# A nanobody against a cyanobacterial DUF3368 protein

Our target was a DUF3368 domain-containing protein from Cyanophyceae. The site was largely helical, with adjoining loops, and combined nonpolar patches with charged and polar side chains.

Target sequence: MNKIVINTSPLIVLFKSQLTYFLPQLFTEIIVPSRVWSEIVKAGKIDIASQQLPNSTWAKQVKVSEISSLILPWGIDCGESEVLTFALENNGYRAVIDDAAARKVAKSLNIPFMGTLGILILAKKQGLITSISEPIQALQEAGLWLSNDLIQLLKEQVKE

Starting nanobody: QLQLVETGGGLVKPGGSLRLSCVVSGFTSSKPRFAWVRQAPGKELEWVSSINWNSGSTYYEDSVKGRFTISTDNAKNTLYLQMSSLKPEDTAVYYCARLEFNEDYGYFDFDHWGQGTQVTVSS

Predicted starting complex, target first:
Amino acid sequence: MNKIVINTSPLIVLFKSQLTYFLPQLFTEIIVPSRVWSEIVKAGKIDIASQQLPNSTWAKQVKVSEISSLILPWGIDCGESEVLTFALENNGYRAVIDDAAARKVAKSLNIPFMGTLGILILAKKQGLITSISEPIQALQEAGLWLSNDLIQLLKEQVKE
Amino acid sequence: QLQLVETGGGLVKPGGSLRLSCVVSGFTSSKPRFAWVRQAPGKELEWVSSINWNSGSTYYEDSVKGRFTISTDNAKNTLYLQMSSLKPEDTAVYYCARLEFNEDYGYFDFDHWGQGTQVTVSS
Repeated sequence: MNKIVINTSPLIVLFKSQLTYFLPQLFTEIIVPSRVWSEIVKAGKIDIASQQLPNSTWAKQVKVSEISSLILPWGIDCGESEVLTFALENNGYRAVIDDAAARKVAKSLNIPFMGTLGILILAKKQGLITSISEPIQALQEAGLWLSNDLIQLLKEQVKE
Repeated sequence: QLQLVETGGGLVKPGGSLRLSCVVSGFTSSKPRFAWVRQAPGKELEWVSSINWNSGSTYYEDSVKGRFTISTDNAKNTLYLQMSSLKPEDTAVYYCARLEFNEDYGYFDFDHWGQGTQVTVSS
């Protein structure tokens, strides 16, 4: 799948780690639900995500009018609910989410999804990077929590 | 097809030891990662330990490091979890599972599960 709908936390860490340039190279459409957009921009902070998102031509802001009745009972965050509703109702889109509760909903409803680390692995498979070590360090410094054992498993998977 | 069968659970006093066994049938070398996962009463599943059967590399959740040892016996197609210095908070159903990387989603997940074996640590 070459189309994504992305949640707040993956997008923030990708901006803060300076890895958003992967997104238009990997994906033909990058949907940002209006609630996610607002969470990033309305923070009003002098951080790189709030400054850069409005000028990112690859980001397509879309309003999600109603949360799906299949998702609403799970009680997850509003931004995640809009991301998953969009992916559920629009074939060909993969949700980009990191939160365990949101992943559980996606699995239960057979909604295609990936995480921030999945984007990194895809970037390596497509030749945008030769090693995951430096990008992983950048993501950790940007606030993506990764245990050392998870990092070693990922390196083993990609034969580094 | 892949089957995972756990044995070795039981009742043990605090400070005691148990060895869990998981007989693996249908193993393929292309999918070599296996794990022990536990679920305490009323709690979510918690990863405990994993091993790459090919490389022998092992990984442990912090609360069990130094107390638990994961290992394999190729001759018996068996995965083990040696548990020592057991605590009441180790009480759980312990599952043997295959840990697999899902490239379509970019996450590690457990794609096959055993039936579980109960471990109870009580004075």

All structures here were predicted, and every effect on binding was inferred from their computed interfaces rather than measured. Numbering runs sequentially along each chain, without an antibody scheme.

Let us get our bearings. At the start, the nanobody's CDR1 and CDR2 faced a target helix carrying D149, L153, E156 and Q157. CDR3 laid F108 on that helix's leucines, F101 against target I121, and Y105 and Y107 against target F113. Each variant was made from the best design so far, which we will call the reference, and compared with it.

## CDR1 and the CDR3 aromatics

We begin in CDR1 with R33V, which scored above the starting design and became the reference. Arginine had formed a salt bridge with target E156 and a hydrogen bond to Q157, whereas valine only grazed L153 and Q157. Elsewhere, though, binder W47 settled against target L150, Y59 hydrogen-bonded to E156, and K65 paired with D149. Removing the long side chain may have let this face of the nanobody seat better.

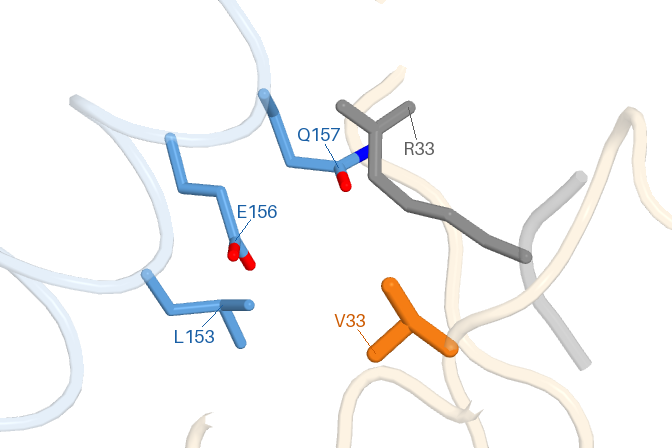
R33V beside target L153, E156 and Q157, with the old side chain gray, the new one orange and target residues blue. Throughout, dashed lines are the polar contacts of just the one model drawn; the text counts only contacts that most of the models share.

With F108G, in CDR3, the modelled interface deteriorated sharply. The phenylalanine ring had rested on target L153 and L154, and without it the nanobody could not be placed reliably. Glycine has no side chain to cover those leucines, so lost hydrophobic packing is a likely cause.

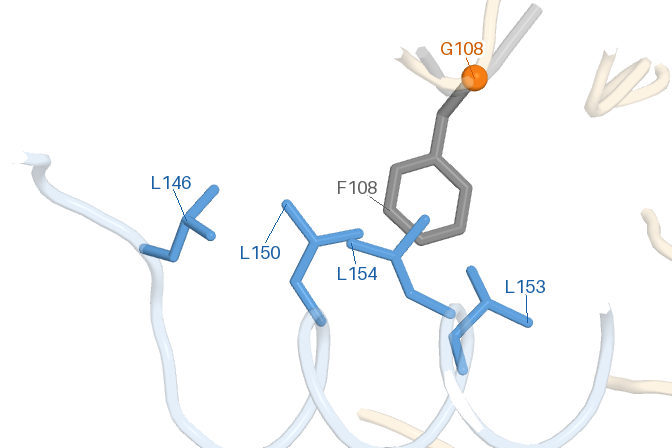
F108G with target L146, L150, L153 and L154.

Y105L, also in CDR3, was predicted to be advantageous and was carried forward. Like tyrosine, leucine lay against target F113 and made a main-chain hydrogen bond with the backbone of G115. A nonpolar side chain is a reasonable partner for phenylalanine, but these unchanged contacts do not explain the gain.

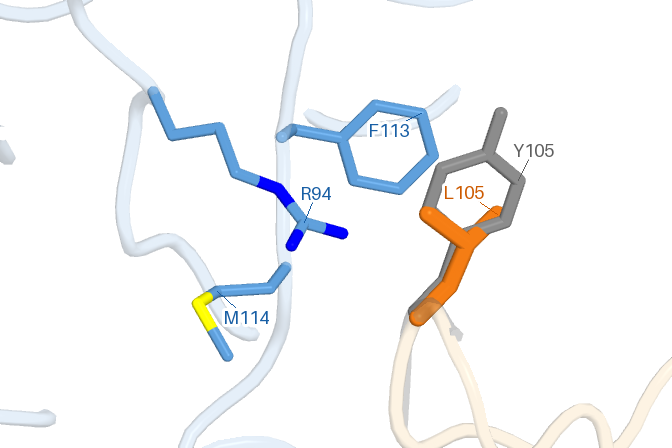
Y105L near target R94, F113 and M114.

## Along the target's D149–Q157 helix

Turning to CDR2, Y59N scored far below the reference. Tyrosine had stretched across target D149, Q152 and L153 and hydrogen-bonded to E156; asparagine offered only a hydrogen bond to D149. Binder W47 and N52 also lost their packing, and S55 its bond to E156. A new salt bridge from binder E44 to target K104 and a bond from the F101 backbone to target Q157 did not compensate. The ring probably helped hold this whole face in register.

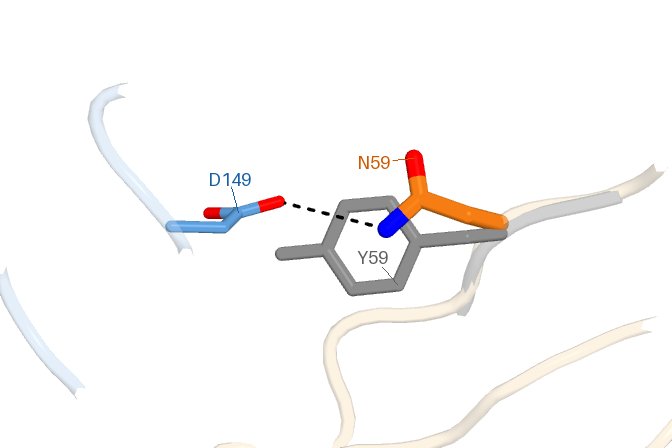
Y59N and target D149, with the old binder laid onto the new pose.

Nearby, S55T was predicted to be tolerated, with no clear gain, so serine stayed. Its hydrogen bond to target E156 gave way to a marginal contact from threonine, while binder E103 picked up packing against target I121. Either that bond mattered little or the changes offset each other.

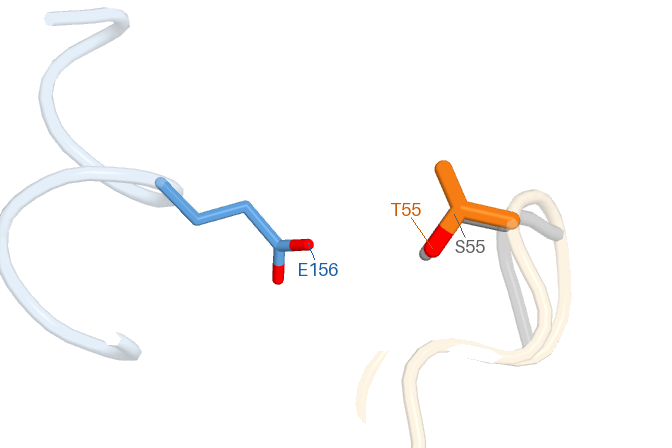
S55T next to target E156.

Back in CDR1, V33T improved the modelled interface and joined the reference. Valine had by now been resting on target L153; threonine hydrogen-bonded to Q157. Binder Y59 gained packing on target E156, E103 on I121, and the F101 backbone bonded to Q157, although binder D109 lost its salt bridge to target K107. Threonine keeps valine's compact, branched shape and adds a hydroxyl, which plausibly suited the neighbouring glutamine.

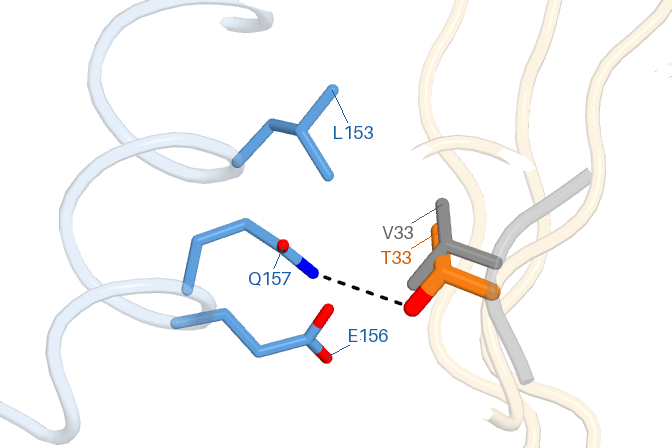
V33T among target L153, E156 and Q157.

The CDR2 mutation N52Y was predicted to be severely damaging. Asparagine had nestled against target E156 and hydrogen-bonded to it, while the tyrosine variant gave no dependable model of the complex. A large ring may simply not have fitted where the small amide sat.

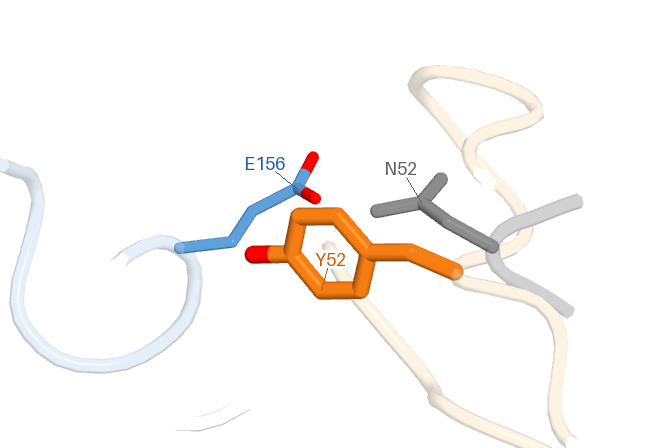
N52Y beside target E156.

When the mutation was Y59K, the modelled interface deteriorated badly. Tyrosine had covered target D149, Q152, L153 and E156, with a hydrogen bond to E156; with lysine, the nanobody's position became uncertain. You might expect a positive charge to suit those acidic neighbours. Taken with Y59N, however, this suggests that the broad aromatic surface mattered more.

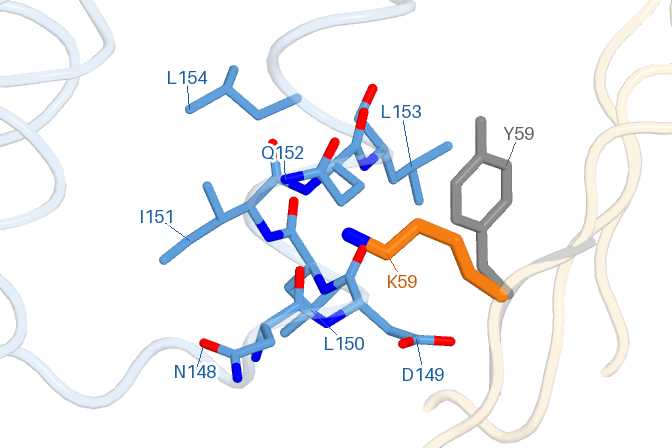
Y59K laid onto the earlier design's pose, with target residues N148 through L154.

## CDR3 and the nonpolar surface

F101H scored far below the reference. Phenylalanine had sat among target L117, I121, L154, Q157 and V158, its backbone hydrogen-bonded to Q157. No trustworthy arrangement emerged with histidine. Although also aromatic, histidine is smaller and more polar, and burying its ring nitrogens in such greasy surroundings would probably be costly.

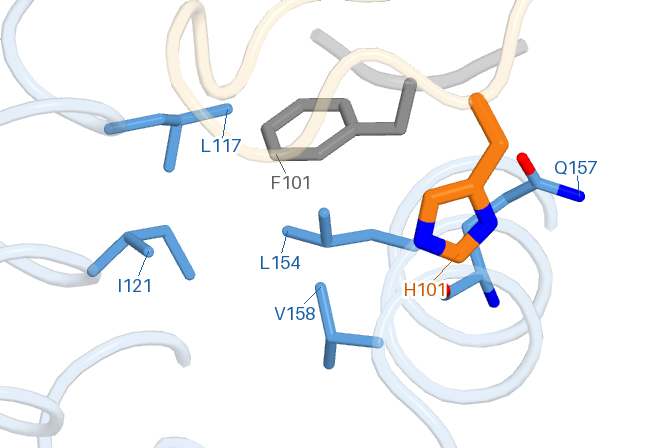
F101H superposed on the earlier pose, amid target L117, I121, L154, Q157 and V158.

Further along the loop, G106V was predicted to be highly damaging. Glycine had only brushed target L117 and G118, yet the valine variant could not be positioned with confidence. There may have been no room for a side chain, or the loop may have needed a backbone shape that glycine adopts easily. A residue with little contact is not necessarily free to change.

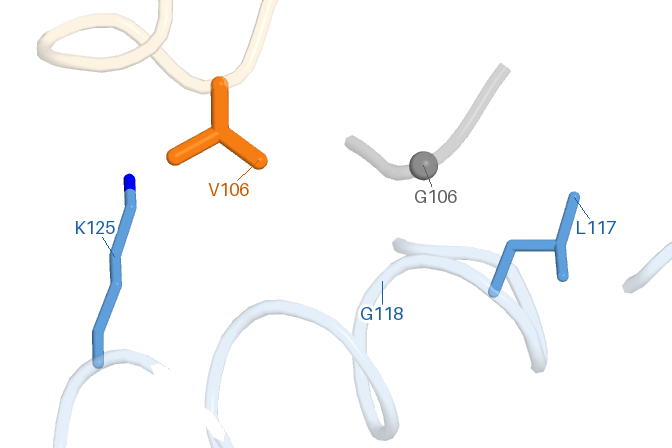
G106V placed on the earlier pose, near target L117, G118 and K125.

F108T made the modelled interface deteriorate steeply. In the reference, the ring lay across target L150, L153 and L154; threonine left the binding mode unresolved. As with glycine, the likely problem was too little nonpolar surface to span the leucines.

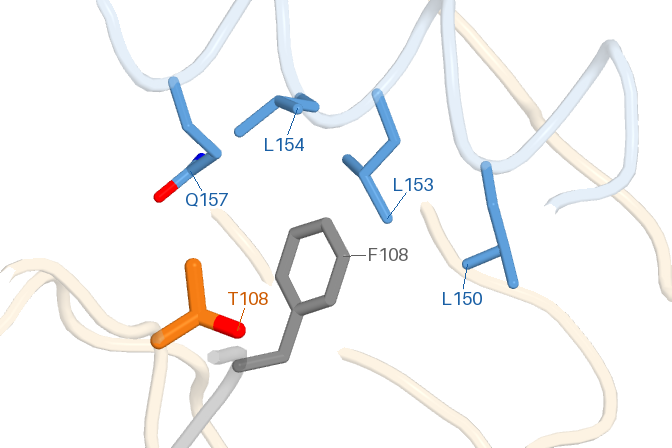
F108T overlaid on the earlier pose, with target L150, L153, L154 and Q157.

L105T scored about level with the reference, and leucine was retained. Threonine preserved both the contact with target F113 and the backbone bond with G115. Binder Y107 gained hydrogen bonds to target I97 and D98, while binder L99, F101 and E103 lost packing on L153, L117 and V158, respectively. A position that works partly through its main chain can plausibly accept quite different side chains.

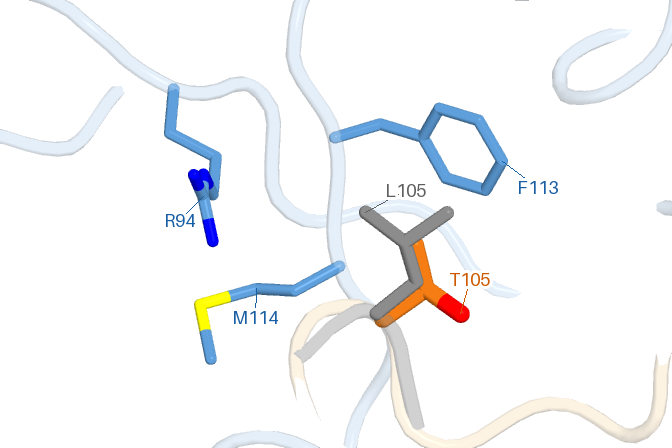
L105T with target R94, F113 and M114.

## Where CDR2 and CDR3 meet charged and nonpolar residues

Returning to CDR2, N52D scored below the reference. Asparagine's hydrogen bond and packing with target E156 were replaced by a close approach of negative charges, and binder Y59 lost its packing on E156 too. Aspartate is nearly the same size as asparagine, so repulsion and the missing hydrogen-bond donor are the natural suspects.

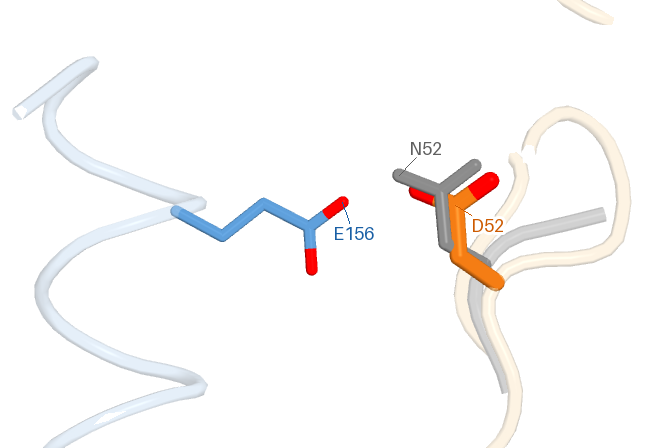
N52D facing target E156.

In CDR3, Y107F was predicted to be advantageous, and this variant became the reference. The binder's tyrosine had hydrogen-bonded to the target's K107 and leaned on that lysine and F113. Phenylalanine instead fitted against target D98, R103, F113 and G115. Dropping the hydroxyl may have freed the ring to settle more snugly, with no polar group to satisfy.

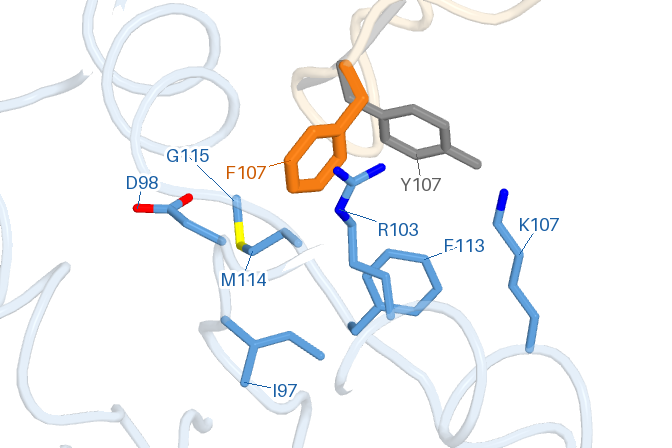
Y107F among target I97, D98, R103, K107, F113, M114 and G115.

With N52K, the modelled interface deteriorated greatly. Lysine did form a salt bridge with target E156, in place of asparagine's hydrogen bond and packing, and binder F108 gained contact with target L146. But binder T33 lost its bond to Q157, S55 its bond to E156, and K65 its packing on D149. Accommodating the longer side chain seems to have disturbed the surrounding polar network, despite the complementary charge.

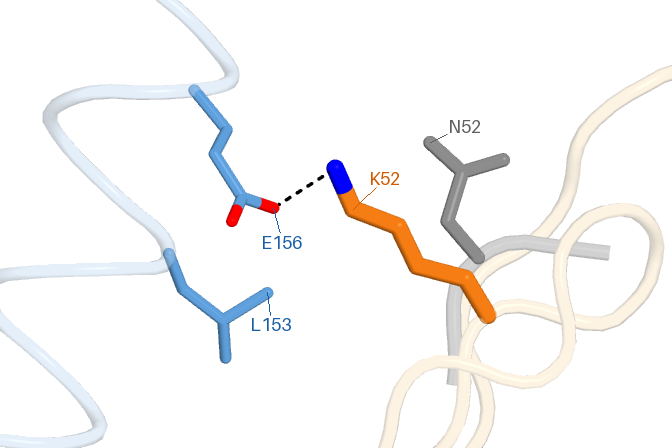
N52K beside target L153 and E156.

The CDR3 variant F108R scored far below the reference. Phenylalanine had covered target L153 and L154, and arginine yielded no convincing complex. Arginine has plenty of bulk but brings a charge to a leucine patch. Together with glycine and threonine, it suggests that this position needed both size and nonpolar character.

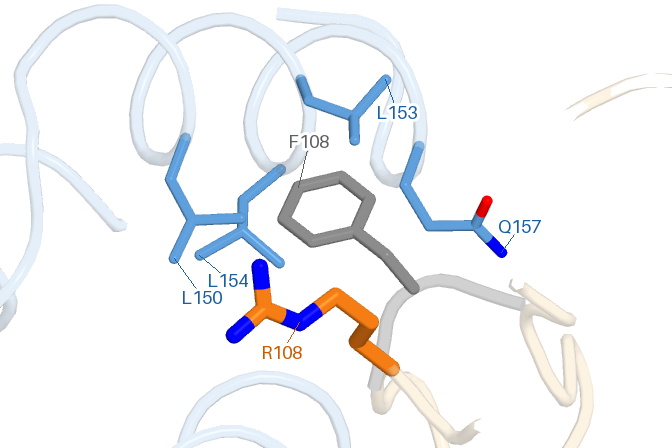
F108R with target L150, L153, L154 and Q157.

E103Q left the modelled interface essentially unchanged, so glutamate stayed. Glutamine gave up the salt bridge with target K125 but still lay against I121, K125 and V158. Packing appears to have mattered more here than charge, perhaps because water weakens an exposed ion pair.

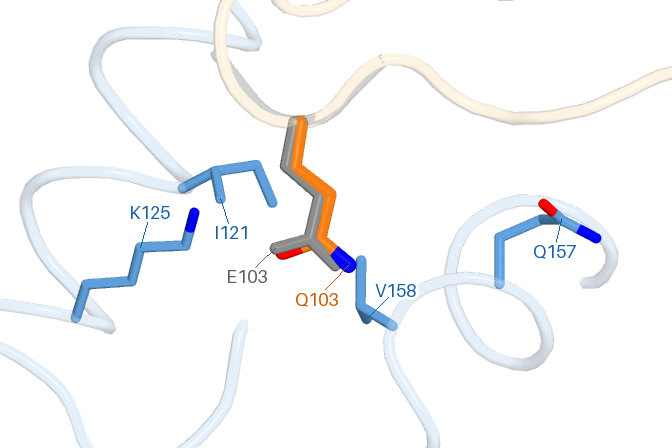
E103Q near target I121, K125, Q157 and V158.

L105Y, which restored the starting residue, was predicted to be tolerated but brought no gain, and leucine remained. Both side chains met target F113, with the backbone bond to G115 intact. Leucine's earlier advantage was therefore not evident once the binder carried T33 and F107. It may have depended on the surrounding sequence, though the contacts do not show how.

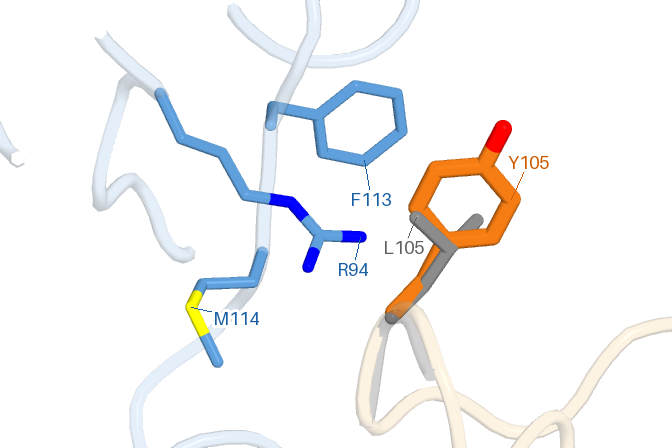
L105Y alongside target R94, F113 and M114.

## The whole interface

The best design overall was the one produced by Y107F. It carried R33T, reached by way of valine, together with Y105L and Y107F. It scored far above the starting nanobody, and its interface was predicted with confidence.

Final nanobody: QLQLVETGGGLVKPGGSLRLSCVVSGFTSSKPTFAWVRQAPGKELEWVSSINWNSGSTYYEDSVKGRFTISTDNAKNTLYLQMSSLKPEDTAVYYCARLEFNEDLGFFDFDHWGQGTQVTVSS

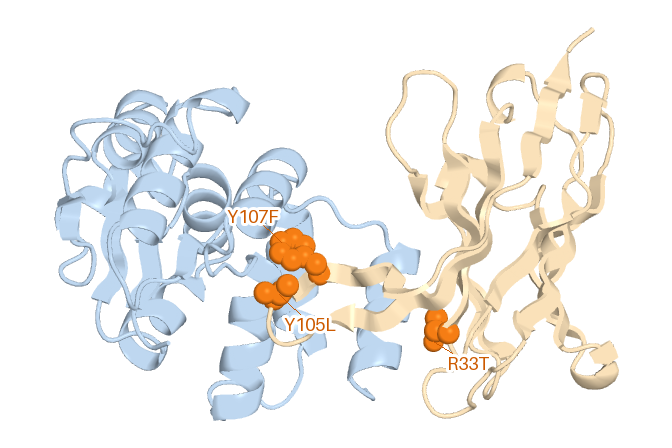
The whole final complex, with the target pale blue, the binder pale orange and side chains that differ from the start as orange spheres.

So what did this target want from a binder? Above all, the predictions favored aromatic packing: binder F101 in the hydrophobic patch around target I121 and L154, F108 on L153 and L154, and Y59 along the helix from D149 to E156. Beside target F113, they preferred phenylalanine to tyrosine at binder position 107, and glycine to valine at 106.

Facing target E156 and Q157, they favored compact, neutral hydrogen-bonding side chains, namely asparagine at binder position 52 and threonine at 33. There was more latitude at 55, which accepted threonine, at 103, which accepted glutamine, and at 105, where every residue tried kept the backbone bond to target G115.

The changes to avoid, on these predictions, were small, polar or charged replacements for the rings at binder positions 59, 101 and 108, added bulk at 106, and a large ring or either charge at 52, even where a salt bridge looked inviting.